Designing an antibody Fv against oxygen-independent coproporphyrinogen III oxidase

The target is oxygen-independent coproporphyrinogen III oxidase from Gammaproteobacteria, possibly a single domain of it.

Target sequence: MLRGLRLSADDALRAELIQQLMCQGRADVAALAQRHAIDFATYFHDELQALAPLCADGLADYRDGTIQATARGRPLLRLIAMCFDRYLRQPAQPAPYSRAI

Starting Fv, numbered sequentially along each chain: VH: DVQLQESGPSLVKPSQTLSLTCSVTGDSSNLILWSWIRKFPGNRLEYMGYVDFAGYTEYNPSLKSRISITRDTSKNQYYLDLNSVTTEDTATYYCANLHYGYWGQGTLVTVSA VL: DIVLTQSPATLSVTPGNSVSLSCRASQSVSSYLHWYQQKSHESPRLLIKAASTRLSGIPSRFSGSGSGTDFTLSINSVETEDFGMYFCQQSLASPPTFGGGTKLEIK

Here is the predicted structure of the unmutated complex.
Amino acid sequence: MLRGLRLSADDALRAELIQQLMCQGRADVAALAQRHAIDFATYFHDELQALAPLCADGLADYRDGTIQATARGRPLLRLIAMCFDRYLRQPAQPAPYSRAI
Amino acid sequence: DVQLQESGPSLVKPSQTLSLTCSVTGDSSNLILWSWIRKFPGNRLEYMGYVDFAGYTEYNPSLKSRISITRDTSKNQYYLDLNSVTTEDTATYYCANLHYGYWGQGTLVTVSA
Amino acid sequence: DIVLTQSPATLSVTPGNSVSLSCRASQSVSSYLHWYQQKSHESPRLLIKAASTRLSGIPSRFSGSGSGTDFTLSINSVETEDFGMYFCQQSLASPPTFGGGTKLEIK
């Protein structure tokens, strides 16, 4: 709990999702959406748009109500989780040469 | 420019399945979500459900026992099936990407004997 | 389900005057409230996203305000092309829901 500030419902939701990804390498987003009474894809549209290229690159799987880092994505959990951080939007990333490998 | 267009029958008999196709043309590379919405006589709009880029679906609980939304990404087409229709399912049906505000033209489907 | 109540149901206005349309949610939707215009025989047109963000191509006479449960769409100096139906829609809670609409008509 932050001293002097009350976490919004949005802050609590994002913190729970990020914590599951960072600590477990996976998040049960169907269960999270149900507990928070949100429509996951419409609530997190922009975040899922940022996640889609990570899925295409084989770093994360999004299926069956679960987001999960792949073996290739485990070293990059912070990159995957940061898709859902409203305060730390990464700038448009250059198309790095290493991503093609 | 992205274009969405609904197609399918305009008349369906009660107890049958209503089947509609949404065809997407233009540069749709930034779209990750495809929704179906219907508008009843009297201007009431109802969100029906979506399918996303990973094939995940969510449905309005009021329709969950009767609805299926599927896709064929090779054709860039998205499908609505609504089973066991009644006259209360008479509506104009839209496919849409709600985030960017892209809507098809809508197709009126009448359910009558 | 979150109920969105729009008022008034019908709003008659002389072109050139300004109006405000109300949308009230049965529980907080934060800023996940969107405004659409629908003219006869046309598809809905998204005007305002996330309570106050006007989409590209939408005239500056349209503006949105509010958060939580009370939201307003304002149209400054209504033009004849503005007449039609206006809907609000929330995307915070499942399922997403629409308001019943306000008809904006010529006085």

All structures and outcomes here are computed, so every statement about binding is a prediction rather than a measurement.

1. Problem: How does VH Phe53Val with VL Ser91Ile compare with the reference, the best design so far, which is initially the starting Fv? Solution: It ranks worse and is dropped. In the reference, Phe53 in CDR-H2 rests against target Ala52, Cys55 and Tyr62, while the backbone of Ser91 in CDR-L3 hydrogen-bonds to target Thr42. The variant has no reliable placement on the target. Valine may be too short to replace the ring, or isoleucine may crowd CDR-L3, but the two effects cannot be separated.

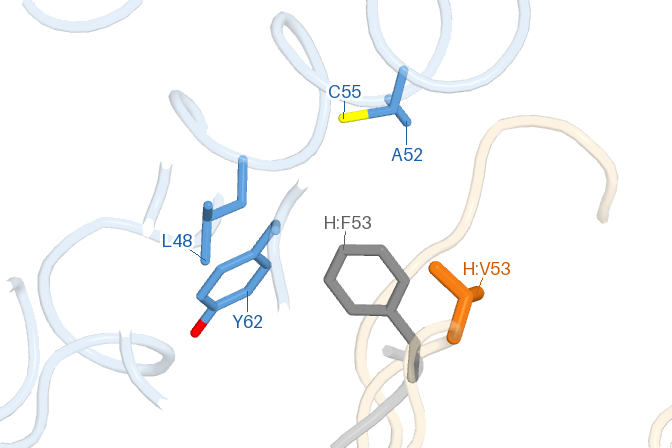
VH Phe53Val near target Leu48, Ala52, Cys55 and Tyr62, with the old side chain gray, the new one orange and target residues blue. Here and below, any dashes link polar atoms that lie close in one sampled model; a bond that most other predictions lack is treated as absent in the text.

2. Problem: What does VH Phe53Thr with VL Ala93Tyr do? Solution: This pair also ranks lower and is discarded. Threonine puts a small polar group where the ring meets a largely nonpolar patch. Tyrosine adds bulk in CDR-L3, where alanine only brushes the target's Ala37–Asp39 loop. Either could explain why the complex can no longer be modelled with confidence.

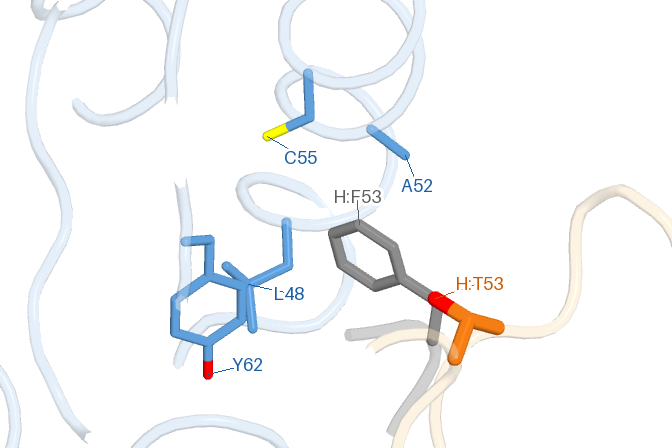
VH Phe53Thr, overlaid on the reference pose, with target Leu48, Ala52, Cys55 and Tyr62.

3. Problem: How does VH Asp52Arg fare in CDR-H2? Solution: The mutation is predicted to be harmful, so aspartate stays. Asp52 lies against Tyr62, on a target strand, and hydrogen-bonds to it. With arginine, no dependable binding arrangement emerges. A short hydrogen-bond acceptor has become a long, positively charged donor, which probably suits neither the space nor the partner.

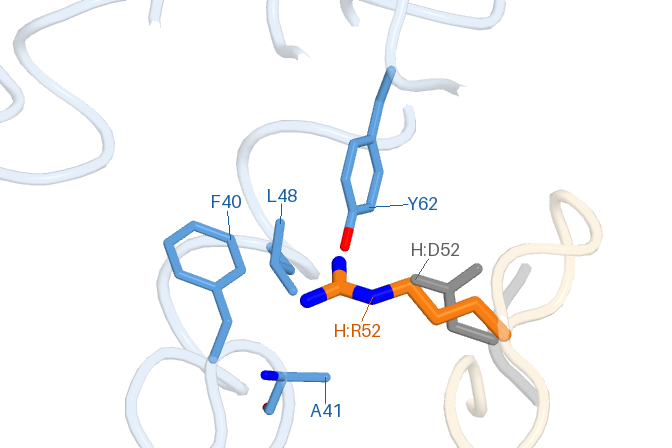
VH Asp52Arg, overlaid on the reference pose, with target Phe40, Ala41, Leu48 and Tyr62.

4. Problem: What follows from VL Ser30Arg in CDR-L1? Solution: The variant ranks higher and becomes the reference. Serine makes no lasting contact, whereas arginine hydrogen-bonds to Tyr43 on a target helix and lies against it. Its length apparently bridges a gap that serine cannot, adding an interaction without giving one up.

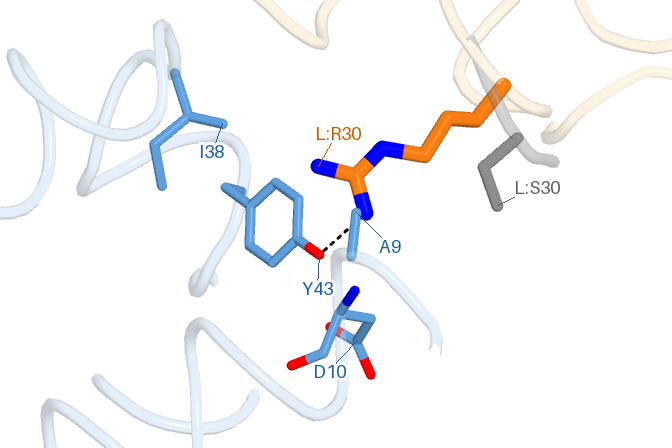
VL Ser30Arg with target Ala9, Asp10, Ile38 and Tyr43.

5. Problem: Where does VH Ile32Val/Asn97Arg rank? Solution: It ranks far worse and is set aside. Ile32 in CDR-H1 nestles against target His45, Leu48 and Gln49, and Asn97 in CDR-H3 just grazes His45. The variant yields no trustworthy pose. Valine trims a well-used side chain and arginine brings bulk and charge close by, but neither can be blamed individually.

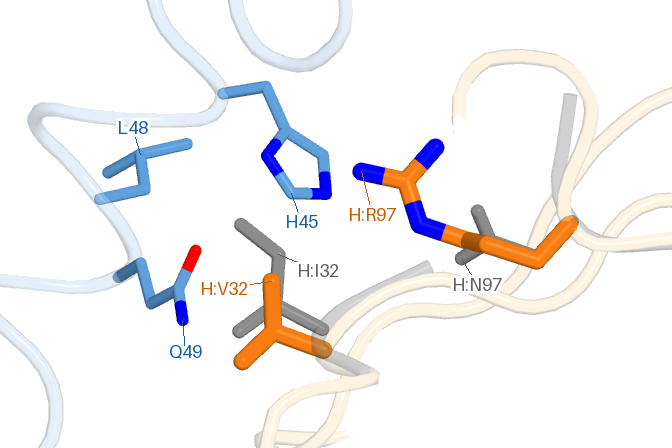
VH Ile32Val/Asn97Arg, overlaid on the reference pose, with target His45, Leu48 and Gln49.

6. Problem: What is the effect of VH Glu58Asn with VL Tyr32Phe? Solution: Together they are predicted to be helpful, and both enter the reference. In CDR-H2, Glu58 hardly reaches target Asp39, while Asn58 hydrogen-bonds to it. Replacing a like charge with a neutral donor plausibly suits this acidic residue. In CDR-L1, Phe32 sits against target Tyr43 as the tyrosine did, so that contact needs no hydroxyl. The new bond is an attractive explanation, but the credit belongs to the pair.

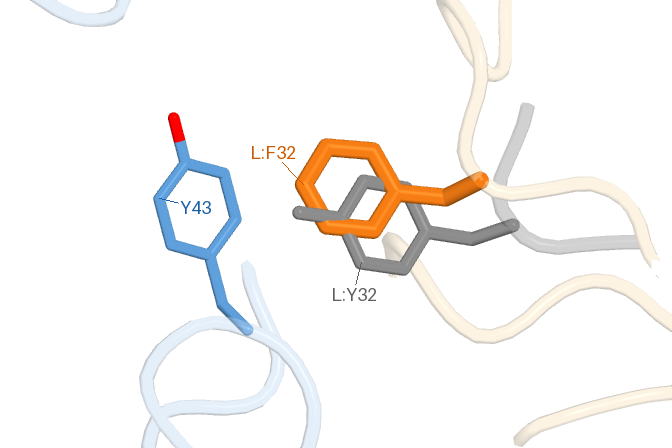
VL Tyr32Phe beside target Tyr43.

7. Problem: How does VL Pro96Leu in CDR-L3 compare? Solution: It ranks better and is carried forward. Proline by now only skims target Asp39, whereas leucine presses against target Thr42. Elsewhere, VH His99 loses its hydrogen bond to target Asp46, and VL Ser94 stops packing against Asp39. The longer nonpolar side chain seems to fill space beside Thr42 well enough to outweigh those losses.

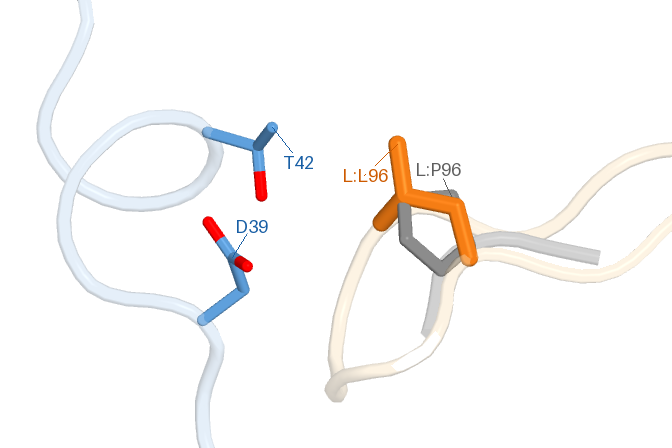
VL Pro96Leu with target Asp39 and Thr42.

8. Problem: Does VH Asn30Trp in CDR-H1 change the ranking? Solution: It ranks about level, and the reference keeps asparagine. Both residues hydrogen-bond to target Gln49 through the backbone, which explains how the bond can survive so different a side chain. Tryptophan also reaches Ala95, near the target's C-terminus, but that extra contact brings no evident gain.

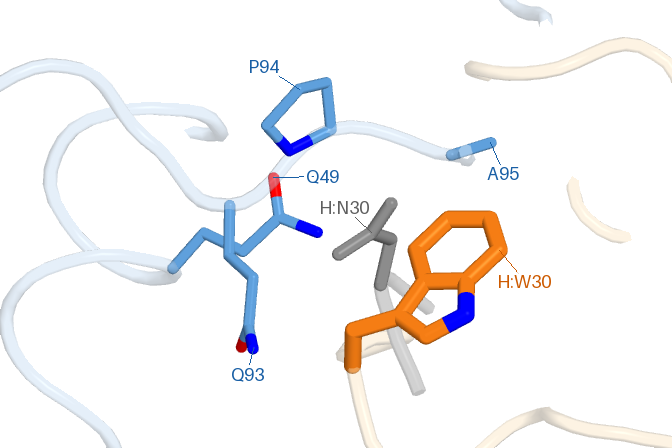
VH Asn30Trp with target Gln49, Gln93, Pro94 and Ala95.

9. Problem: What happens with VL Ala93Gly? Solution: The mutation is predicted to be harmless, though no improvement, and is not kept. Alanine lightly touches target Ala37, Ile38 and Asp39, and glycine still brushes Ala37 and Asp39. The methyl group of this CDR-L3 residue appears to contribute little.

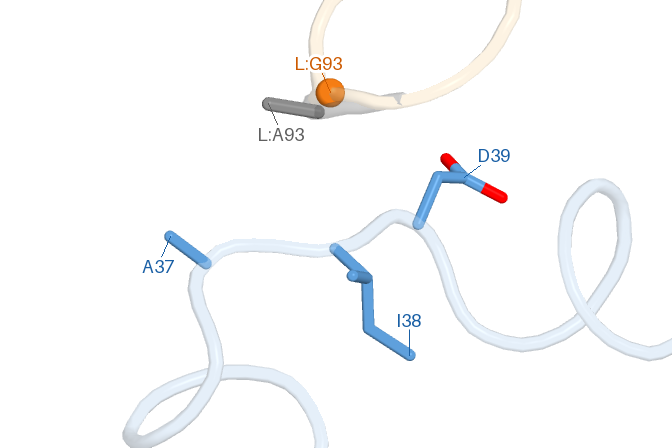
VL Ala93Gly with target Ala37, Ile38 and Asp39.

10. Problem: How does VH Tyr100His in CDR-H3 perform? Solution: Its rank is essentially unchanged, and the reference stands. Tyrosine leans on target His45 and hydrogen-bonds to target Gln49, while the smaller histidine only grazes them. The contacts would suggest a loss, so they do not account for the tie.

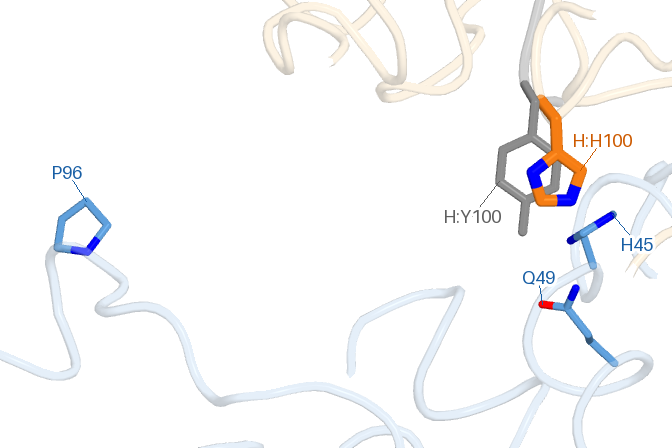
VH Tyr100His with target His45, Gln49 and Pro96.

11. Problem: What comes of VH Ile32Val/Tyr50Val? Solution: The variant ranks lower and is rejected. Val32 still meets target His45 and Gln49 but no longer Leu48. In CDR-H2, Tyr50 hydrogen-bonds to target Asp39 and covers both it and Ala41, whereas Val50 holds no stable contact. VL Ser91 also loses its backbone bond to target Thr42, and VL Ser94 trades its hydrogen bond to Asp39 for simple packing. Shortening both side chains seems to loosen the interface across the two chains, though each mutation's share is unknown.

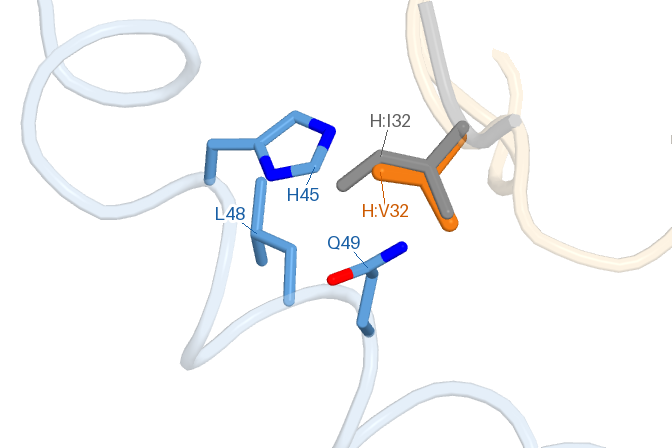
VH Ile32Val with target His45, Leu48 and Gln49.

12. Problem: What does VH Phe53Ile do on its own? Solution: It ranks worse, so phenylalanine remains. In the current reference, the ring lies against target Leu48, Ala52 and Tyr62. Isoleucine keeps no consistent contact, and the Fv shifts on the target. Since isoleucine is also hydrophobic, the ring's reach and flat shape probably matter. That reading fits the earlier valine and threonine variants too, although each carried another mutation.

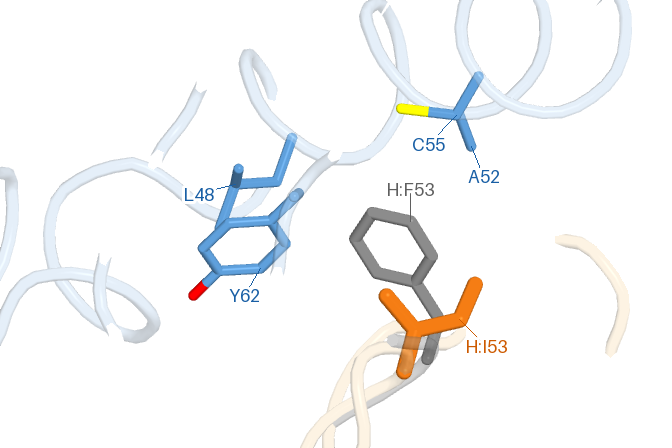
VH Phe53Ile with target Leu48, Ala52, Cys55 and Tyr62.

13. Problem: How does VH Trp34Phe with VL Leu55Met fare? Solution: The pair is predicted to be neutral and is not adopted. Neither position, in CDR-H1 and CDR-L2 respectively, engages the target steadily before or after. VH Leu33 gains a contact with target Thr42, without a noticeable benefit. Conservative changes away from the contact surface appear to matter little here.

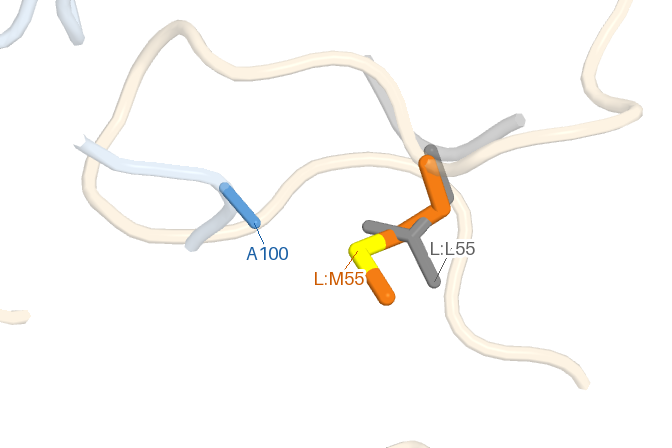
VL Leu55Met with target Ala100.

14. Problem: What is the result of VL Leu92Met in CDR-L3? Solution: It ranks much the same, and leucine is retained. Leucine rests on target Ile38 and Tyr43. Methionine keeps the Ile38 contact but not the one with Tyr43, and VH Tyr100 comes away from target His45. The backbone-to-backbone hydrogen bond between position 92 and target Asp39 persists, which may be why the exchange is tolerated.

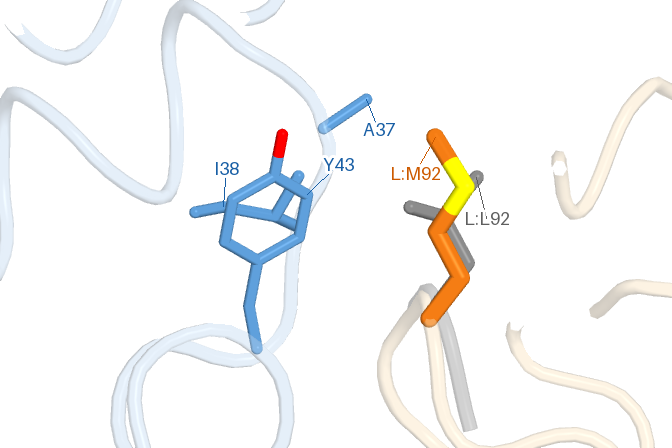
VL Leu92Met with target Ala37, Ile38 and Tyr43.

15. Problem: Where does VH Tyr100Asn rank? Solution: It is roughly even with the reference, which is left as it is. Asparagine gives up tyrosine's packing on target His45 and its hydrogen bond to Gln49, and forms nothing lasting in their place. Taken with the histidine variant, this suggests that Tyr100 contributes less than its contacts imply.

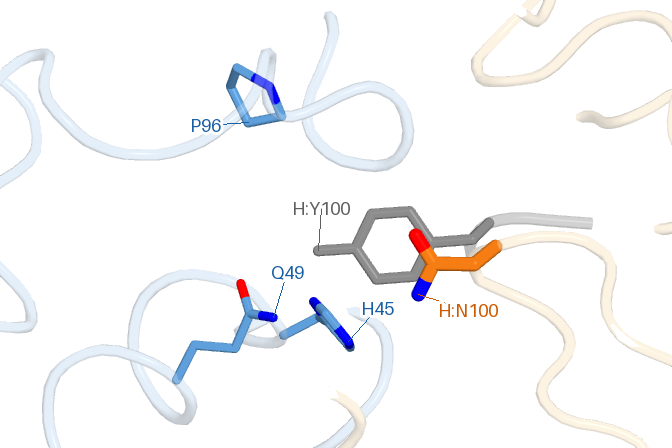
VH Tyr100Asn with target His45, Gln49 and Pro96.

The best design carries VH Glu58Asn and VL Ser30Arg/Tyr32Phe/Pro96Leu. It ranks far better than the starting Fv, and its interface is predicted with confidence.

Final sequence: VH: DVQLQESGPSLVKPSQTLSLTCSVTGDSSNLILWSWIRKFPGNRLEYMGYVDFAGYTNYNPSLKSRISITRDTSKNQYYLDLNSVTTEDTATYYCANLHYGYWGQGTLVTVSA VL: DIVLTQSPATLSVTPGNSVSLSCRASQSVRSFLHWYQQKSHESPRLLIKAASTRLSGIPSRFSGSGSGTDFTLSINSVETEDFGMYFCQQSLASPLTFGGGTKLEIK

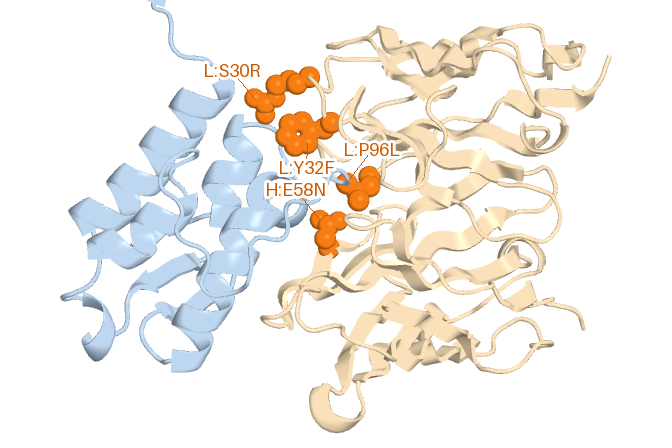
The whole final complex, with the target pale blue, the binder pale orange and the side chains that differ from the start as orange spheres.

For this target, the predictions favor an aromatic ring at VH 53 against target Leu48, Ala52 and Tyr62, with a short acceptor at VH 52 bonding to Tyr62. They favor a long donor at VL 30 that reaches target Tyr43, and a nonpolar leucine at VL 96 against Thr42. Target Asp39 is met by neutral hydrogen-bonding partners: VH Tyr50, VH Asn58, VL Ser94 and the backbone of VL 92. The support for VH Asn58 and for VL Phe32, which lies against target Tyr43, is joint. So is the case for keeping VH Tyr50 and VH Ile32, whose nonpolar bulk covers target His45, Leu48 and Gln49.

The predictions argue against branched replacements for VH Phe53, arginine at VH 52, and VH Ile32Val combined with either Asn97Arg or Tyr50Val. VH 30 and 100 and VL 92 and 93 tolerate the single mutations tried but gain nothing from them, so a contact seen in a model is not always one that improves predicted binding.